Q: What is the target?

A: The osmotically inducible protein OsmC from Cytophagia, or possibly one domain of it.

Q: Here is the target sequence: MKTVESKYLGGLRTSSVHLKSKNTYQTDAPIDNNGKGETFSPTDTVATALGACMMTVMAIAGEKKGFDMSGMHLATEKVMSANPRRIAALKVDFYWDDCPLNDEQKEWIKEIGLNCPVALSLHPELKQEISFHF

And the starting minibinder, 85 residues long: SEREQRLIDLLELLEKKVTHLINEIERADAVIEEIIEEAEENPENAEEAEKRLDELIEYYGKRIIKILRQMARIIERIIEVLEEA

A model of the two together, with the target as the first chain:
């Protein structure tokens, strides 16, 4: 069974459907690549996926040990290169308001996030610059 | 005992960092080798290849050194727990 179905909507936009849930999202080309920049570009979704994957595996591990994982949030900067046009780096900054973990537990949870499936799947030349501010 | 569980937890964290280190080294080796092969096939791109290699060596080098320092600190904690007896 397919995971996602996608269609071109014209105007450099796409729509994708997650087949099991029926949830959808759209992409738009960025302004610097002939689009209108009105939502996520395809490479913005890659940038989003790295941080989301890291948070998800960290939450799974932390909840399994009984920790309250609320309060963790992040921001990601996508850095593009030319010739060829590709993602050169993803700079992710994690923040955690009122983190309930001690120093050893913080090292443990960070290691879990750094080894998430998306991080392991991205091309090795794509620089993953992850900073934890907790 | 509580002491034994602390040692087990620290050893498990160390093992995860060793796995992480191996993965980083293998990823660095693979991409560096690929860039060198591309440069040998296309000598006109040698200057750009050298720049890419310099950036990757710095990137992976910093990551590897960080993991090694963290491993050293875990080993120190293990020794401290053993000396608490």

Where is the site?

A: The binder's first two helices lie against a target helix bearing W108, E111 and I112, the loop from L122 to L126, and a strand bearing K127 and Q128. All structures and outcomes here come from computation, not measurement.

Q: Binder Y59 rests on target K127 and Q128, hydrogen-bonding to the Q128 backbone. What is the expected affinity change for Y59H?

A: A decrease, with no reliable pose. Histidine may be too short to reach that backbone.

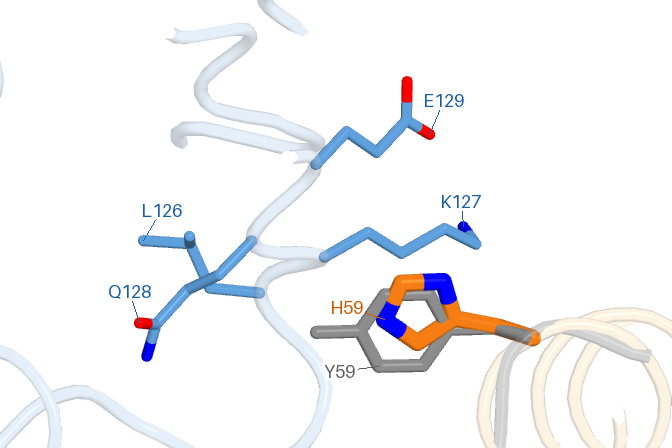
Y59H near target K127 and Q128, with the old side chain gray, the new one orange and target residues blue. Throughout, dashed lines are the polar contacts of just the one model drawn; the description keeps to bonds found in a majority of the models.

Q: Binder Y60 sits on target P124 and hydrogen-bonds to its backbone. Does Y60F bind more tightly or more loosely than the reference, our best design so far?

A: More loosely, by prediction, and its placement is uncertain. Only the hydroxyl is removed, so that hydrogen bond probably matters.

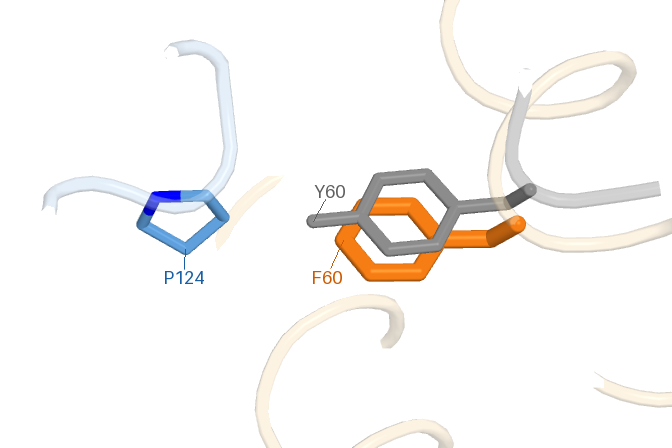
Y60F beside target P124.

Q: Binder K16 touches target I112, R27 touches P124 and bonds to the L120 and L122 backbones, and R63 bonds to the Q128 backbone. What happens with K16R+R27S+R63K?

A: Predicted binding decreases, and the pose is unresolved. Serine probably cannot span arginine's distance to the loop, though no change is isolated.

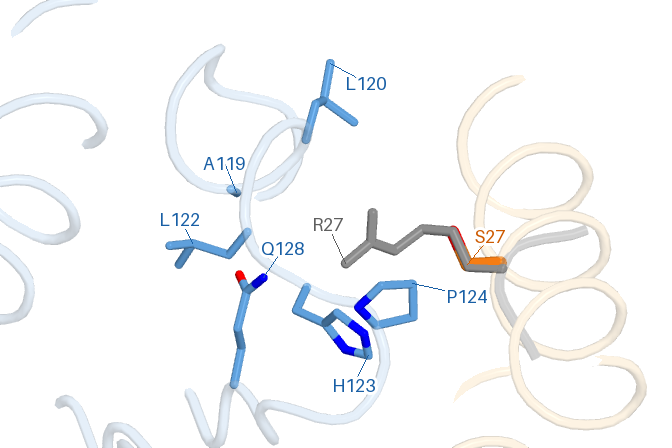
R27S near target L120, L122 and P124.

Q: Binder L13 contacts target W108, L56 contacts E125, and Y60 holds P124. Does L13M+L56F+Y60L raise, lower or preserve binding?

A: It is expected to lower it, leaving no dependable model. Losing the Y60 hydroxyl could suffice, but the other changes may contribute.

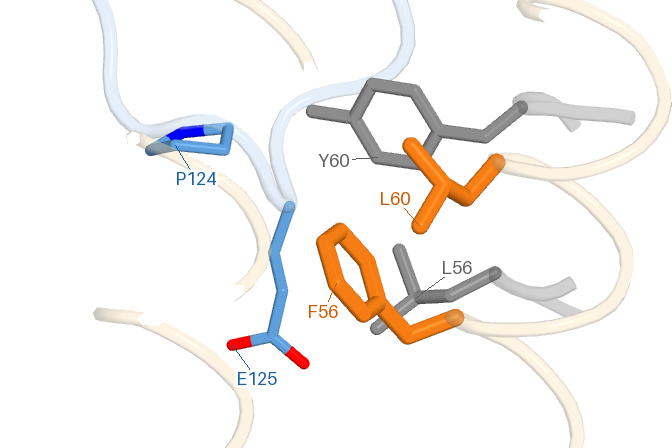
L56F and Y60L by target P124 and E125.

Q: Would Y60A, at that same P124 contact, bind less well than the reference?

A: Yes, less well in the prediction, with its position in doubt. Alanine, like phenylalanine and leucine, offers the backbone no side-chain hydrogen bond.

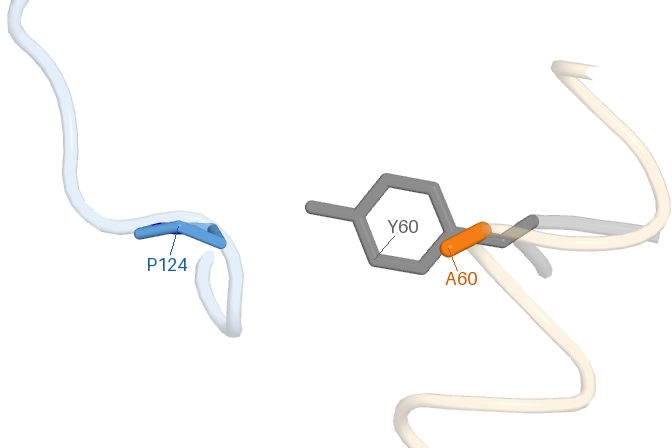
Y60A beside target P124.

Q: Binder E48 grazes target N83, R52 pairs with E125 near the like-charged R86, and Y59 lies on the strand. What affinity change is expected for E48H+R52N+Y59E?

A: A large decrease, with no trustworthy pose. Removing both a salt bridge and the tyrosine is a plausible cause, but their shares are unknown.

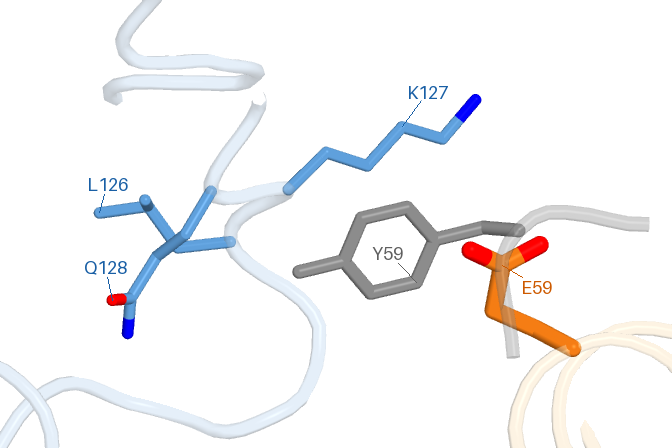
Y59E near target L126, K127 and Q128.

Q: Binder L13 leans on target W108. Is L13K tighter or looser?

A: Looser, as modelled, and no clear arrangement emerges. A charged amine probably suits the tryptophan's surface less well than leucine does.

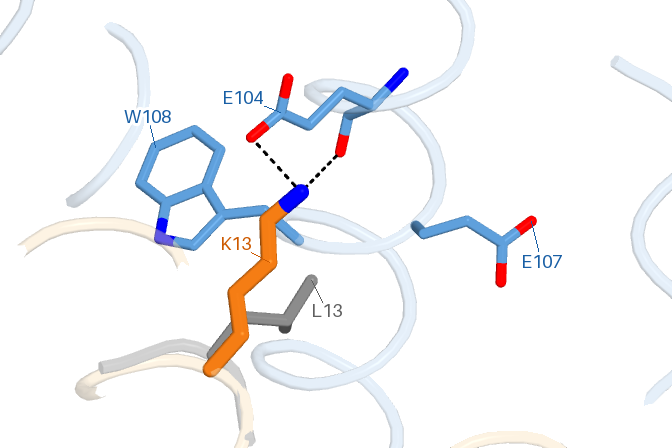
L13K near target E104, E107 and W108.

Q: Binder I8, in the first helix, makes no lasting target contact. What happens with I8A?

A: Computed binding increases, making this the new reference. A8 also stays clear of the target, while binder N23 now touches target L120. The effect may be indirect; the contacts do not explain it.

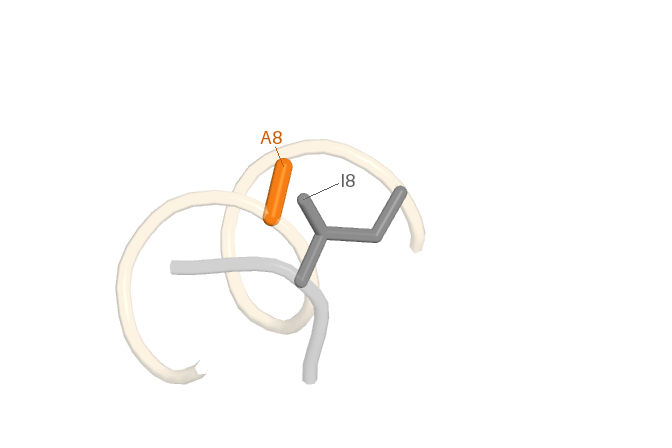
I8A, with no target residue close enough to draw.

Q: Binder Y59 still lies on target K127 and bonds to the Q128 backbone. Does Y59I raise, lower or preserve binding?

A: It lowers predicted binding sharply, and the pose is uncertain. With histidine also worse, this suggests the position needs tyrosine's long ring and hydroxyl together.

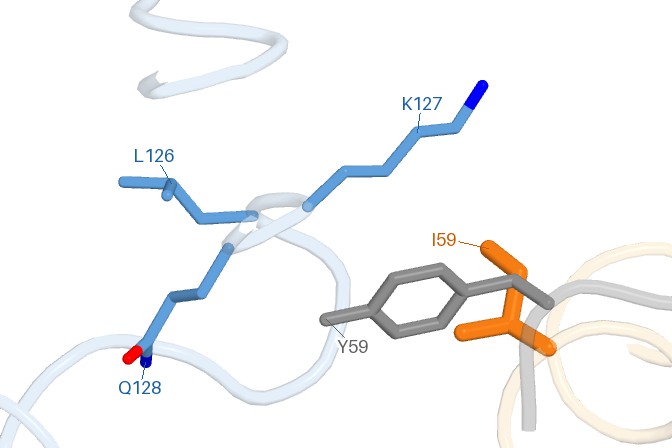
Y59I near target L126, K127 and Q128.

Q: Binder K16 lies against target I112. Would K16L bind less well?

A: No, it is predicted to bind far better, and becomes the reference. L16 packs against E111 and I112, with a backbone hydrogen bond to N115. Leucine probably covers the nonpolar I112 without bringing a charge beside it.

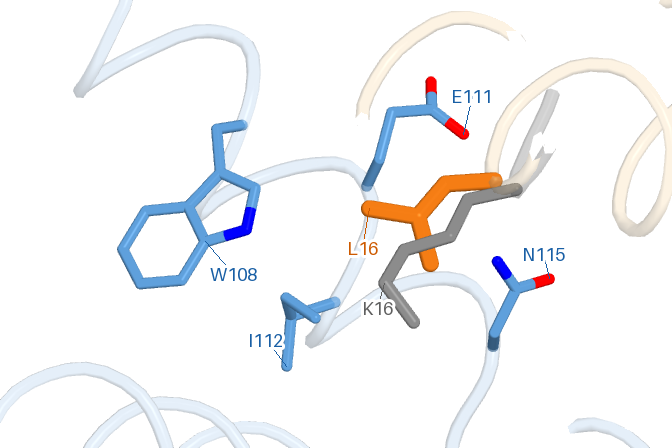
K16L among target W108, E111, I112 and N115.

Q: Binder K17 forms salt bridges with target E107 and E111, N23 touches L120, and R27 grips the loop. What is the expected affinity change for K17N+N23F+R27H?

A: A large decrease. N17 still touches E111 but forms no salt bridge, and H27 keeps the L120 backbone bond but loses L122. F23 reaches A119 as well as L120, and binder Q70 bonds to E111. The lost polar contacts seem to outweigh these additions, though the changes cannot be separated.

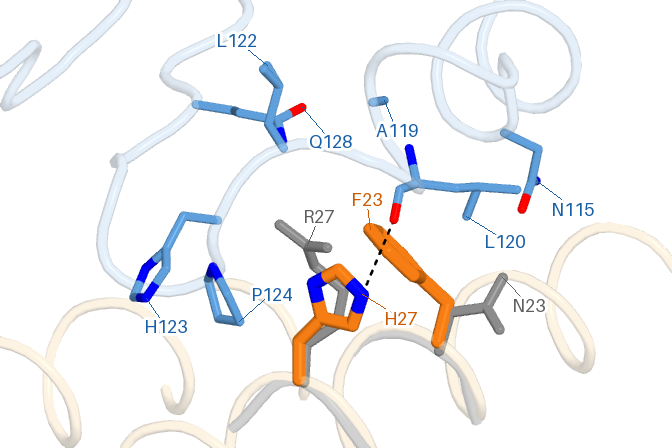
R27H and N23F near target A119, L120, L122 and P124.

Q: Binder H20 bonds to target E111 and touches L114, E55 pairs with K127, and L56 contacts E125. Is H20R+E55D+L56I tighter or looser?

A: Tighter in the prediction, so all these changes carry forward. R20 forms a salt bridge with E111 and lies along L114 and N115. D55 and I56 keep their partners, and binder E34 gains a hydrogen bond to target H123. The new charge pair is a likely contributor, but is not tested alone.

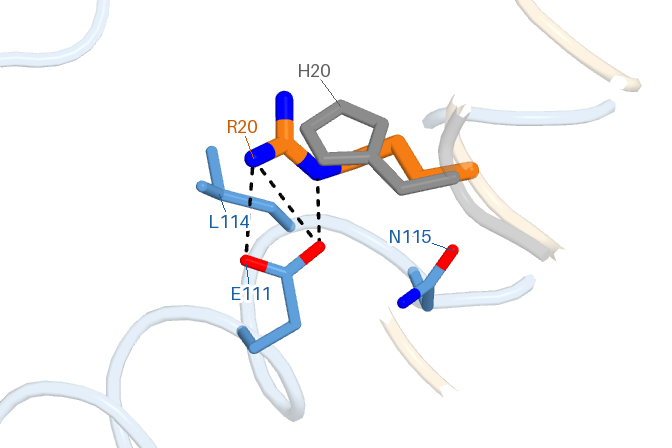
H20R beside target E111, L114 and N115.

Q: Binder I56 now rests on target E125. What happens with I56V?

A: Modelled binding stays put, and the reference keeps isoleucine. Valine only brushes E125, suggesting this packing contributes little.

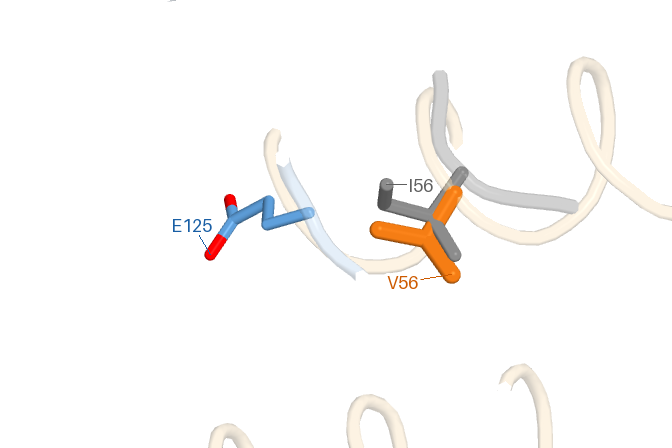
I56V beside target E125.

Q: Binder V18 has no consistent target partner. Does V18I raise, lower or preserve binding?

A: It preserves it, as computed, and is not adopted. I18 has no partner either, which probably explains the indifference.

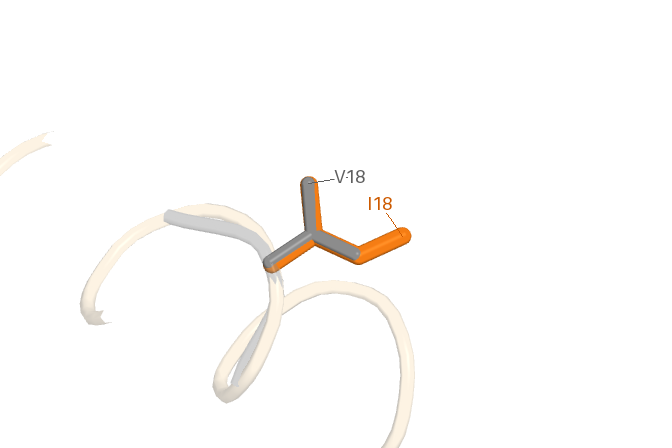
V18I, with no target residue near enough to show.

Q: Binder D29 also lacks a stable target contact. Would D29S bind less well?

A: No, about as well by prediction, so the reference stands. S29 gains no contact, and the charge here seems dispensable.

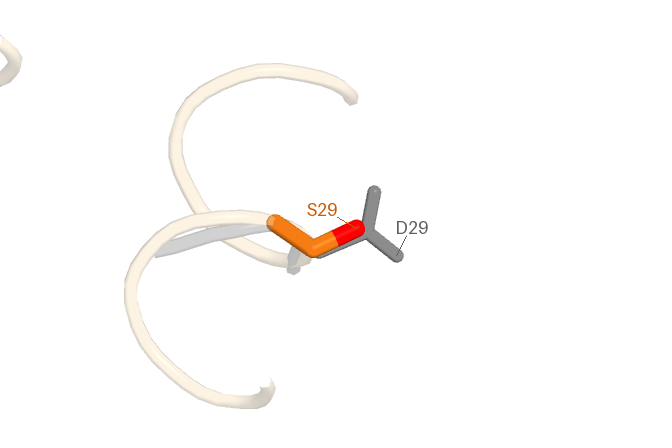
D29S, with no target residue within drawing range.

Q: Binder L10 skims target E104, L13 packs against E107, W108 and E111, and R27 bonds to the L120, L122 and H123 backbones. What affinity change is expected for L10F+L13W+R27E?

A: A large decrease, without a credible pose. Glutamate cannot donate hydrogen bonds to backbone carbonyls, and the bulky rings may crowd the target helix. Either could be responsible.

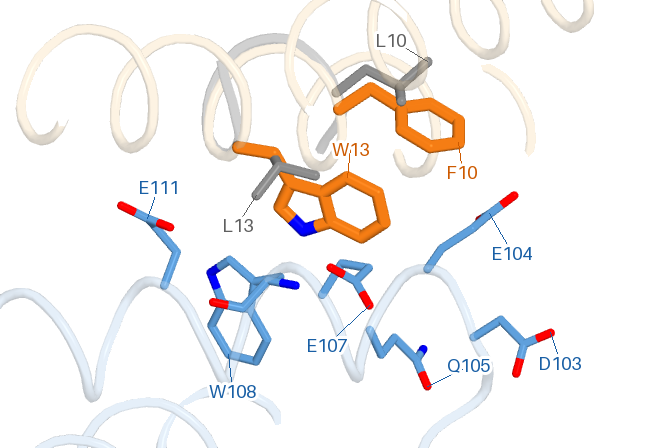
L13W and L10F near target E104, E107, W108 and E111.

Q: Binder R20 pairs with target E111 and touches L114 and N115. Is R20Y tighter or looser?

A: Far looser, by prediction. Tyrosine touches the same residues but loses the salt bridge. Binder D9 and E12 also lose their bridges to target K65, and L13 leaves E111. Arginine's charge may help seat the whole helix.

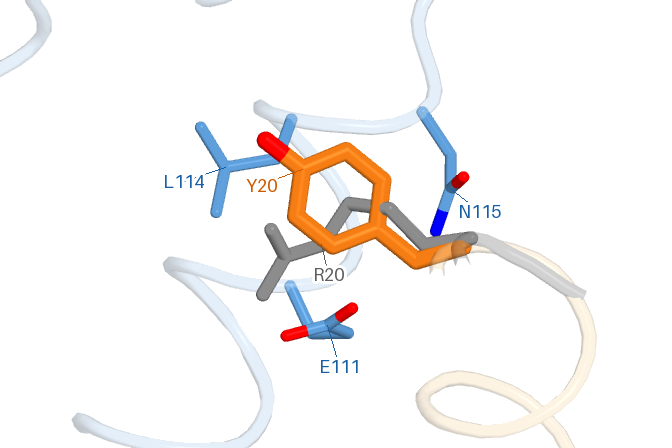
R20Y beside target E111, L114 and N115.

Q: Which design is best overall?

A: The one carrying I8A+K16L+H20R+E55D+L56I. Its interface is confidently modelled, and it is predicted to bind far better than the start.

Its sequence is: SEREQRLADLLELLELKVTRLINEIERADAVIEEIIEEAEENPENAEEAEKRLDDIIEYYGKRIIKILRQMARIIERIIEVLEEA

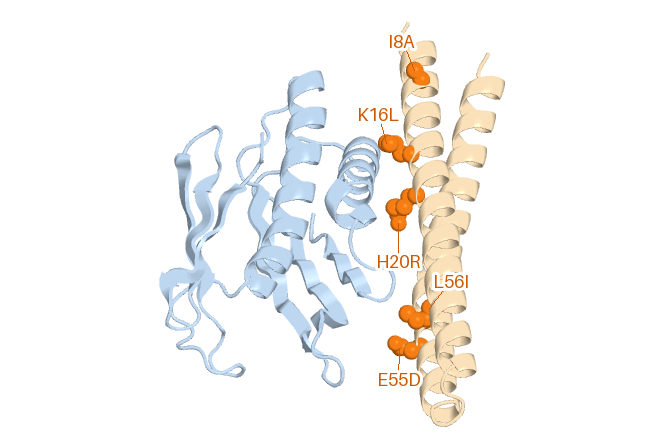
The final complex, with the target pale blue, the binder pale orange and side chains that differ from the start as orange spheres.

Q: What does this target want from a binder?

A: Along the target helix, the predictions favor leucines at binder positions 13 and 16, covering W108 and I112, and positive side chains at 17 and 20, facing E107 and E111. At the loop and strand, they favor long side chains that hydrogen-bond to backbone: Y59, Y60 and probably R27, which was only changed alongside others. R63 bonds similarly, while binder D9, E12, R52, D55 and R77 add salt bridges whose individual worth is untested.

Positions 18, 29 and 56 tolerate the modest changes tried, and alanine is favored at 8 for unclear reasons. The predictions argue against replacing either tyrosine, putting lysine at 13 or 16, placing tyrosine at 20, and probably shortening R27 or reversing its charge.